Researcher: What is the target, and where does the binder sit?

Modeller: It is a Streptomyces transcription factor of the ArsR/SmtB metalloregulator family. The site spans helices carrying target V35, A47, Q51, R55 and R57, and strands carrying R66, R70, I71 and Y73. All structures and outcomes here are computed, with no assay behind them.

Researcher: The target sequence is: MDAQQTRAAVAVLKALADPTRFTVLWELGRGERPVGELAELAGVQVAAVSQHLARLRSAGLVVSRREGTRIYYRAAGDHVRALLEDAFLVAGAVADSPGARRRPGPDA

The 88-residue starting minibinder is: SPKSIEELLRRLEAKKKDYKAEYPKLLEGLEEDAEEEGLEEEEEERIRRDAIEDFGAERFYSYQEEIGKYPGLSEEERRRFIRFLAEQ

Backbone model:
Amino acid sequence: MDAQQTRAAVAVLKALADPTRFTVLWELGRGERPVGELAELAGVQVAAVSQHLARLRSAGLVVSRREGTRIYYRAAGDHVRALLEDAFLVAGAVADSPGARRRPGPDA
Amino acid sequence: SPKSIEELLRRLEAKKKDYKAEYPKLLEGLEEDAEEEGLEEEEEERIRRDAIEDFGAERFYSYQEEIGKYPGLSEEERRRFIRFLAEQ
Repeated sequence: MDAQQTRAAVAVLKALADPTRFTVLWELGRGERPVGELAELAGVQVAAVSQHLARLRSAGLVVSRREGTRIYYRAAGDHVRALLEDAFLVAGAVADSPGARRRPGPDA
Repeated sequence: SPKSIEELLRRLEAKKKDYKAEYPKLLEGLEEDAEEEGLEEEEEERIRRDAIEDFGAERFYSYQEEIGKYPGLSEEERRRFIRFLAEQ
């Protein structure tokens, strides 16, 4: 793996290093949604979700399309959903380690 | 009806006030993110543009959705609110 590939992988992980962004991306792995619905699902204001979506888009994790006057988002591909599922698997393994403390994931 | 129009105007004004209060929070959050992440200027500008566009589009949709909840509006009343939307 060359340095460019490493930087790209790190950028993806940095984009997920926020509980709200993780939750938003998780919902998008389950179907295309407009910005306003994502705000409701994540329990944040439209301003906050707009900020999170722009970060995810910059990292290549989501794509958008305009339909009329509304903007819809979806996950960039099936690999994005698989990544989030693997993050839960890894977190579960860490939580089962002696002395580890685990925080609940958005999937609960 | 006059009652429906007054209610719609009140709800639209409340939505406008809410979005006006949210916009500075969006700008502040974008600035904080860029500092925390050490973003390059071009990436920061792209992120800001996209976030502002998404916020604006959802604001506009929110007005359209609210107007759509009042099906008893006359053609003239509906045209008035279409002009309202065009001014936003």

Each candidate is built on, and compared with, the best design so far, called the reference. Is binding up, down or flat after L26Q+D33A?

Modeller: Far down, in the prediction. In the binder's first helix, L26 rests against target A47 and Q51, while D33 hydrogen-bonds to target Q51 and pairs with R55. Losing a hydrophobic contact and a charge pair could both matter, but the candidate cannot be placed reliably.

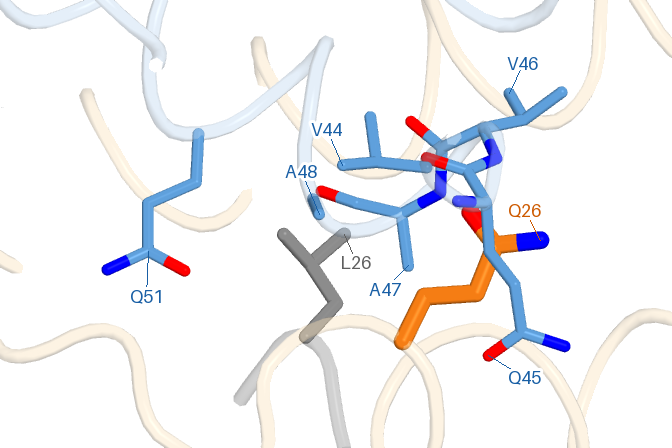
L26Q overlaid on the reference pose near target A47 and Q51, with the old side chain gray, the new orange and the target blue. Only one of the repeated predictions is pictured each time, with dashes for its possible hydrogen bonds; a bond that most other predictions lack is treated as absent in the text.

Researcher: How does E22Q change affinity?

Modeller: It is predicted to raise it. Glutamine keeps the contacts with target Q45 and A47 and adds a hydrogen bond to the target's V46 backbone, plausibly because an amide can donate as well as accept. This becomes the reference.

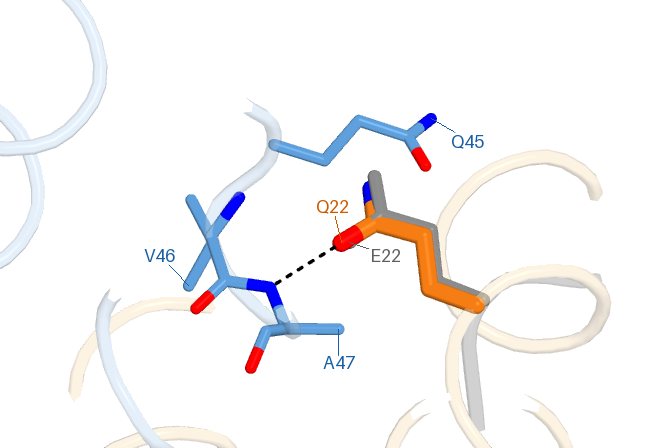
E22Q beside target Q45, V46 and A47.

Researcher: E37N+E58R: good idea or bad for binding?

Modeller: Bad; predicted binding drops sharply. Binder position 37 trades its salt bridge with target R55 for a hydrogen bond. In the second helix, position 58 loses target R70 and the G36 backbone. Acids probably suit these arginines better, though the two effects cannot be separated.

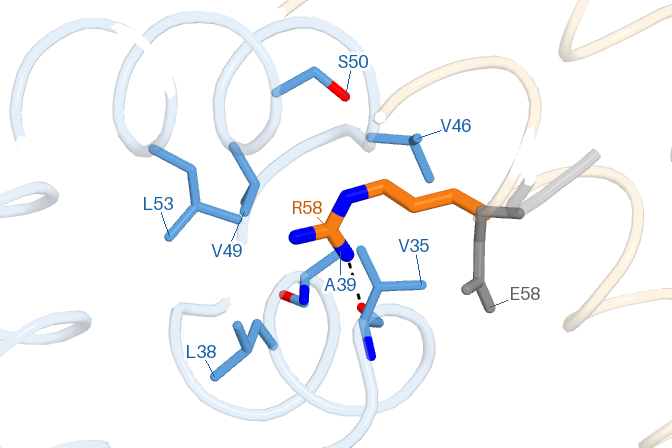
E58R near target V35, V46 and V49.

Researcher: True or false: D50N+F55V binds less well than the reference.

Modeller: True, far less well in the model. Binder N50 gains hydrogen bonds but gives up the salt bridge to target R57. Binder V55 still meets target V46 and A47, with a smaller side chain. The new bonds apparently cannot replace the lost charge, bulk or both.

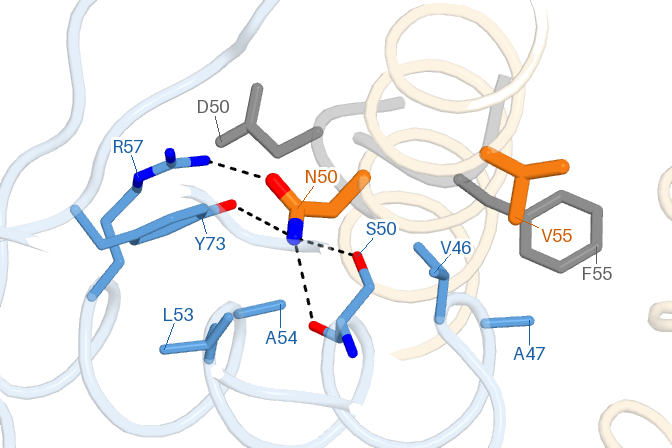
D50N+F55V near target V46, A47, S50 and R57.

Researcher: Does D54A impair binding?

Modeller: Yes, predicted binding is severely impaired. Binder D54, in the second helix, lies against target V35 and Y73 and hydrogen-bonds to the tyrosine. Alanine cannot make that bond, and no dependable pose emerges.

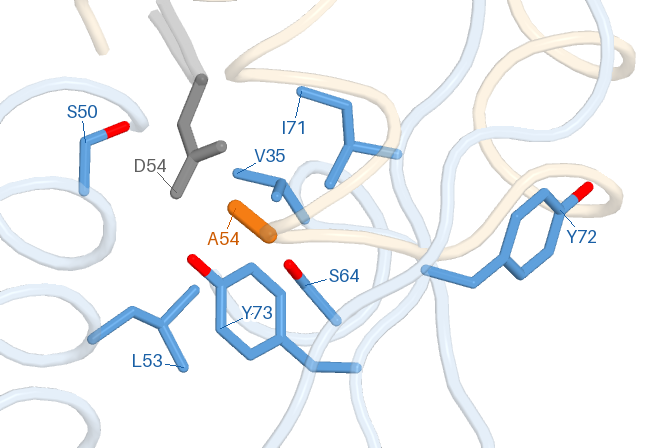
D54A overlaid on the reference pose near target V35 and Y73.

Researcher: Up, down or flat after L26F?

Modeller: Computed binding is far down. The ring retains target A47 and Q51 and reaches S50, but binder Q22 loses its bond to target V46, and binder D54 leaves target V35. The extra bulk may shift the binder.

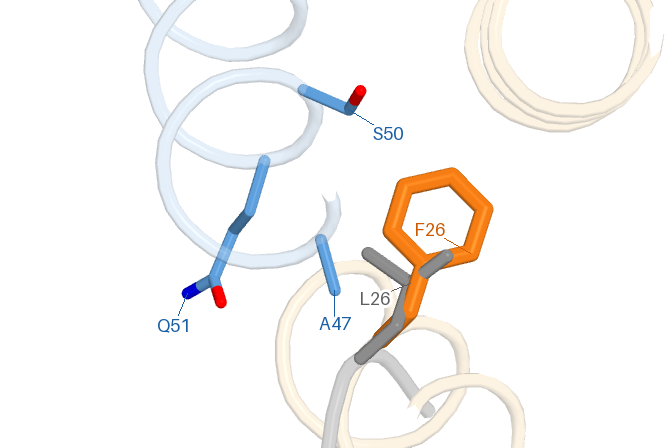
L26F beside target A47, S50 and Q51.

Researcher: What does D33E+E44A do to affinity?

Modeller: It is expected to raise it. Binder E33 gives up target Q51 but forms salt bridges with both R21 and R55, and binder I47 gains contact with target R55. Binder position 44 has no lasting target contact either way, so glutamate's reach is a plausible, though unisolated, explanation. Both substitutions enter the reference.

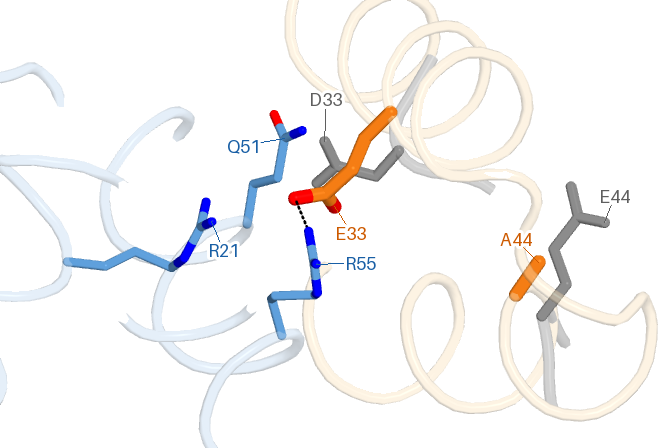
D33E+E44A with target R21, Q51 and R55.

Researcher: Is Q22F+F60Y a good or bad idea?

Modeller: Bad; modelled affinity falls steeply. Binder F22 keeps only target Q45, its ring unable to hydrogen-bond to the backbone. Binder Y60 loses the contact phenylalanine makes with target loop residue T69. Either loss could contribute.

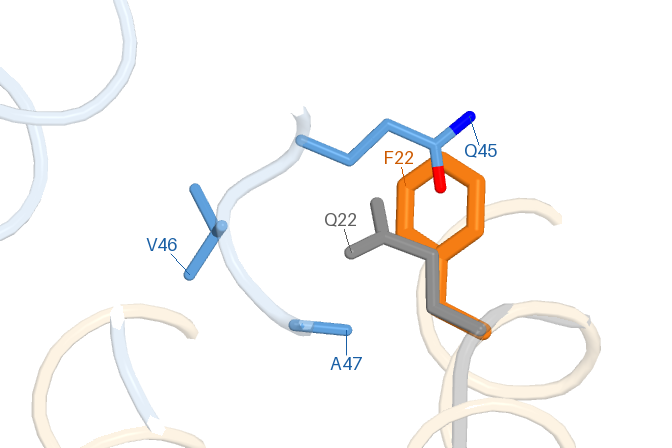
Q22F beside target Q45, V46 and A47.

Researcher: True or false: D54A weakens binding on the present reference.

Modeller: True, greatly, by prediction. Again the aspartate that touches target V35 and bonds to Y73 is removed, and the binder's placement becomes uncertain.

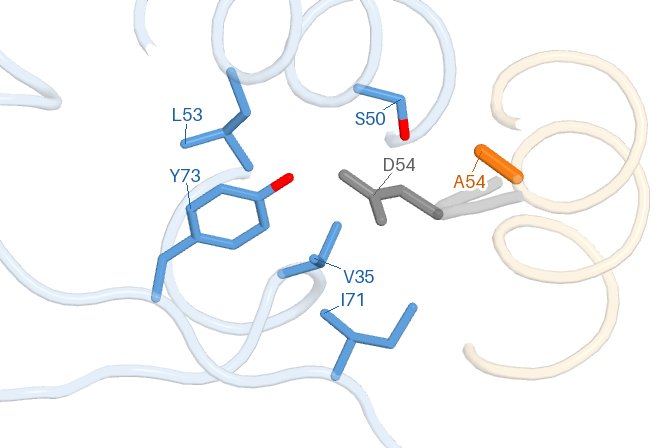
D54A superimposed on the reference pose near target V35, I71 and Y73.

Researcher: Does E33M+D54A impair binding?

Modeller: No, predicted binding is about the same, and the reference stays. Binder M33 exchanges salt bridges for packing against target Q51 and R55, while binder E37 picks up target R21. Binder A54 only grazes the target. E33M thus appears to offset D54A, perhaps through this rearrangement.

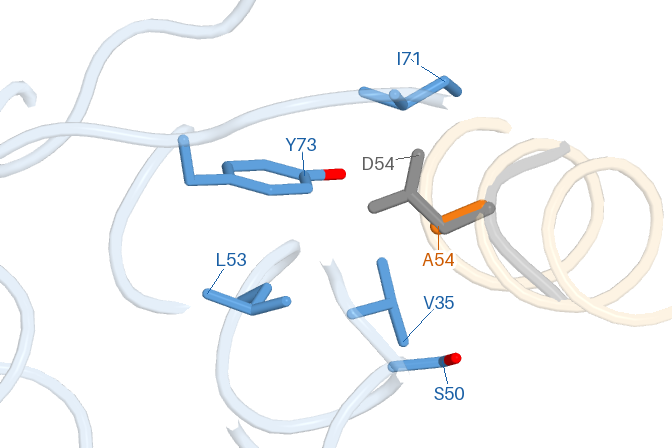
D54A near target V35, S50, I71 and Y73.

Researcher: Up, down or flat with L26N+D54M?

Modeller: Far down, as modelled, with no trustworthy pose. The leucine against target A47 and Q51 turns polar, and the aspartate bonded to target Y73 turns long and nonpolar. Their shares of the loss are unclear.

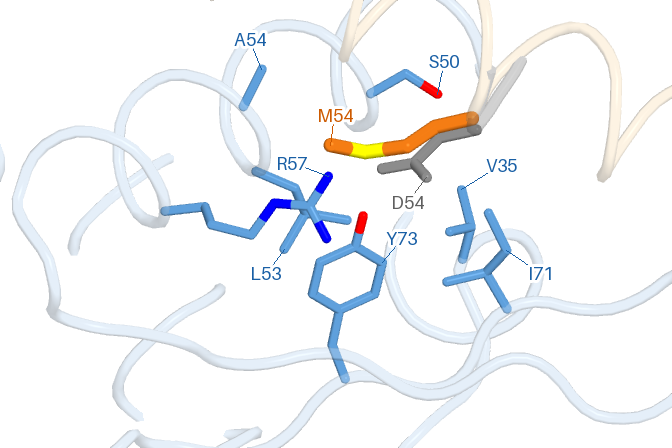
D54M near target V35, I71 and Y73.

Researcher: How does D54A+F81V change affinity?

Modeller: It raises predicted affinity, and this becomes the reference. Binder A54 merely brushes the target, while binder D50 gains packing against target A54 and the binder's F55 backbone bonds to target S50. Since D54A alone fares badly, F81V makes the difference here. Yet position 81, in the binder's third helix, has no stable target contact before or after, so the contacts don't explain why.

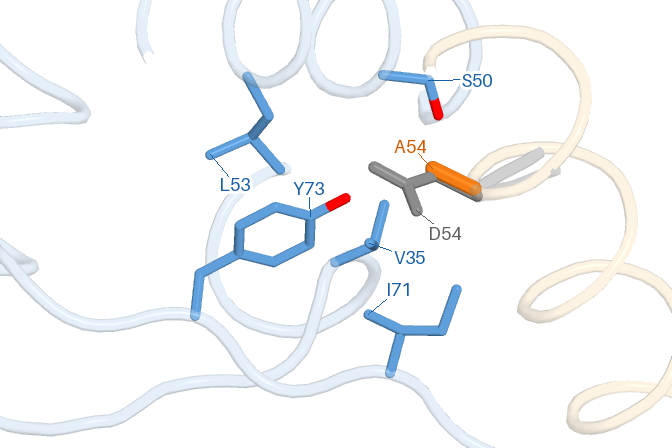
D54A with target V35, S50, I71 and Y73.

Researcher: D50G+A51Y: good idea or bad?

Modeller: Bad; expected binding drops heavily. Glycine removes the salt bridge to target R57 and may loosen the helix. Tyrosine presses against target S50 and Q51, possibly crowding binder L26, which loses that glutamine.

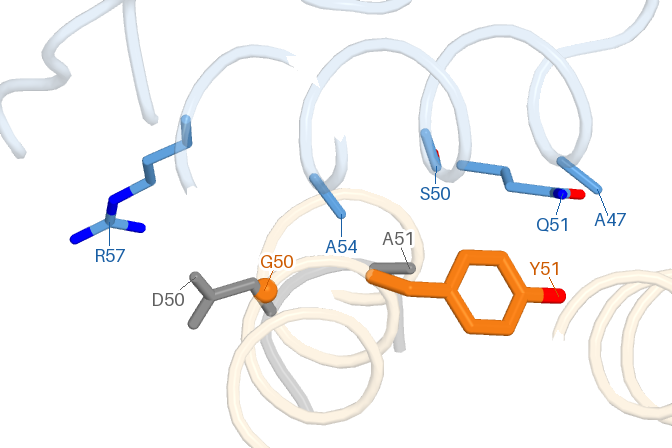
D50G+A51Y near target S50, Q51, A54 and R57.

Researcher: True or false: L30F+L39A binds less well than the reference.

Modeller: True, by a wide predicted margin. Binder L30 sits against target Q51, while L39, in a binder loop, has no persistent target contact. The ring may fit poorly, but without a reliable pose the cause stays open.

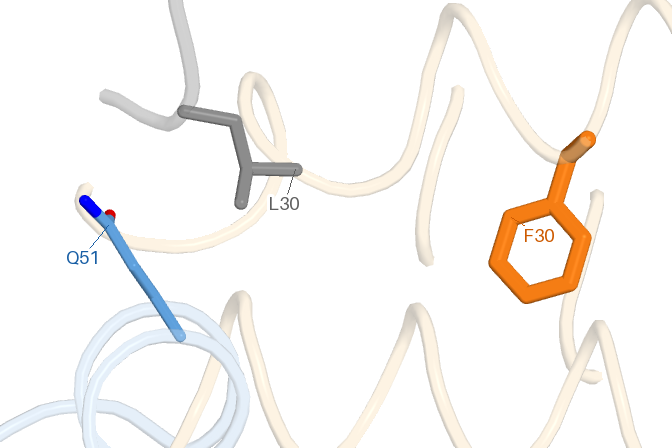
L30F overlaid on the reference pose beside target Q51.

Researcher: Does E33D+A54P impair binding?

Modeller: Yes, computed binding is weaker. The shorter binder D33 keeps target R55 and regains Q51 but loses R21. Binder P54 contacts target I71 and Y73, though proline tends to strain helices. Either change could be responsible.

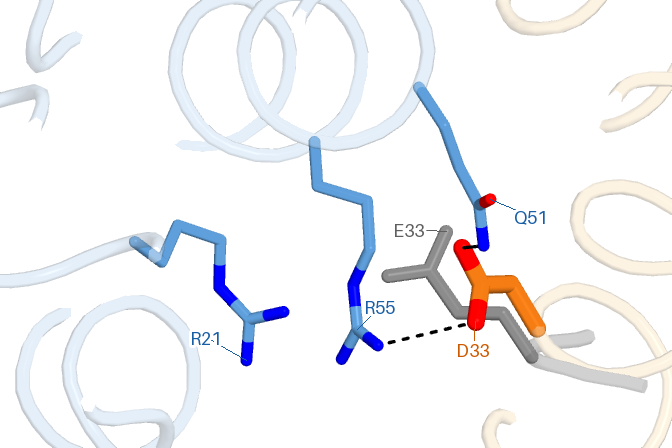
E33D near target R21, Q51 and R55.

Researcher: Up, down or flat after A51Y+A57W?

Modeller: Far down in the prediction, with placement uncertain. Binder A51 skims target S50, Q51 and A54, and binder A57 rests on target I71. There may be too little room for large rings.

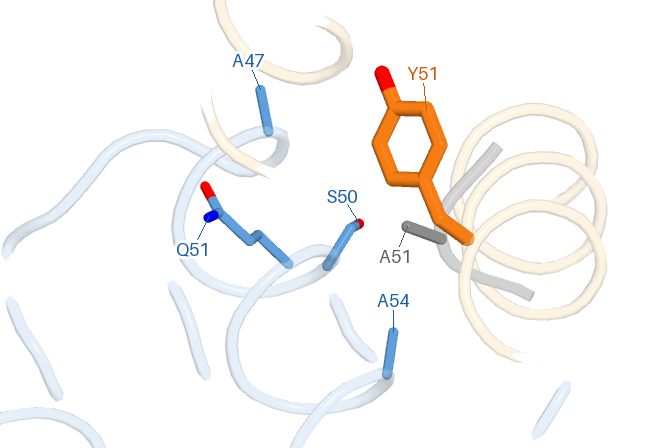
A51Y near target S50, Q51 and A54.

Researcher: How does L26I affect affinity?

Modeller: It is predicted to lower it. Leucine's packing against target A47 and Q51 fades to a glancing touch, and binder E37 stops packing against target R55. Branching nearer the backbone probably fits less well.

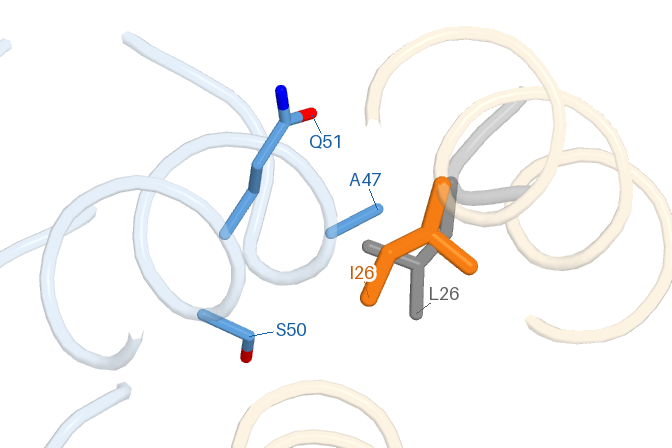
L26I beside target A47, S50 and Q51.

Researcher: Is L30D a good or bad idea?

Modeller: Bad; modelled binding falls a long way, and no convincing pose remains. A short, charged side chain probably cannot replace leucine's packing against target Q51.

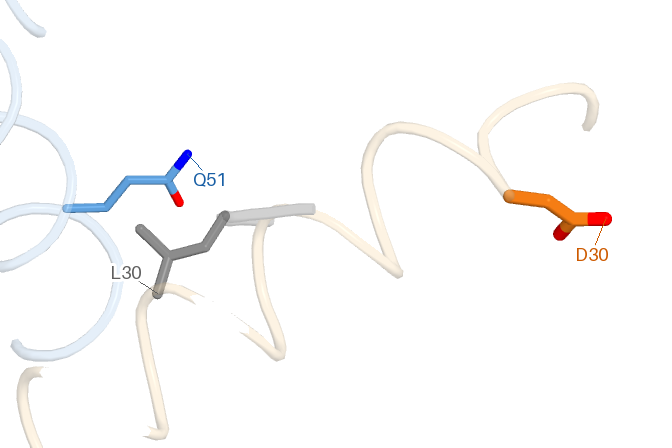
L30D overlaid on the reference pose beside target Q51.

Researcher: Which design ranks best overall?

Modeller: The one carrying E22Q+D33E+E44A+D54A+F81V, predicted to bind far better than the start, with a confidently modelled interface: SPKSIEELLRRLEAKKKDYKAQYPKLLEGLEEEAEEEGLEEEEAERIRRDAIEAFGAERFYSYQEEIGKYPGLSEEERRRVIRFLAEQ

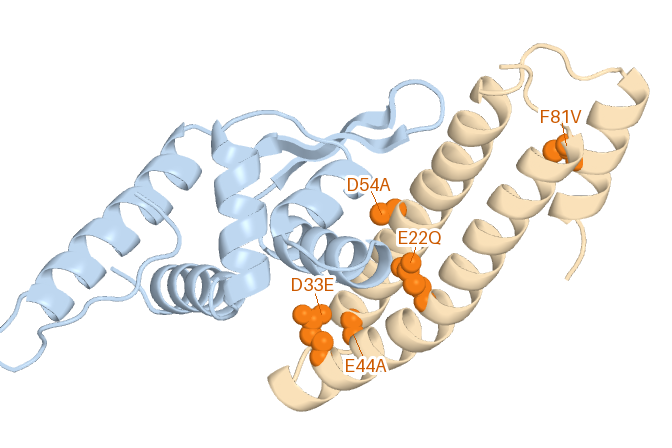
The final complex, with the target pale blue, the binder pale orange and side chains that differ from the start as orange spheres.

Researcher: What does this target want from a binder?

Modeller: The predictions favor acids facing its arginines: binder E33 with target R21 and R55, binder E37 with target R55, binder D50 with target R57, and binder E58 with target R70. That evidence comes from paired substitutions, and methionine also serves at 33 alongside D54A.

They also favor glutamine at binder 22 for the target's V46 and A47 backbone, and leucines at binder 26 and 30 around target Q51. Binder F55 covers target V46 and A47. Alanine at binder 54 is favored only with F81V.

They argue against reshaping binder L26, charging L30, or making D54A alone. Candidates bringing large rings to binder 22, 30, 51 or 57 also fare poorly, though each carries a second substitution.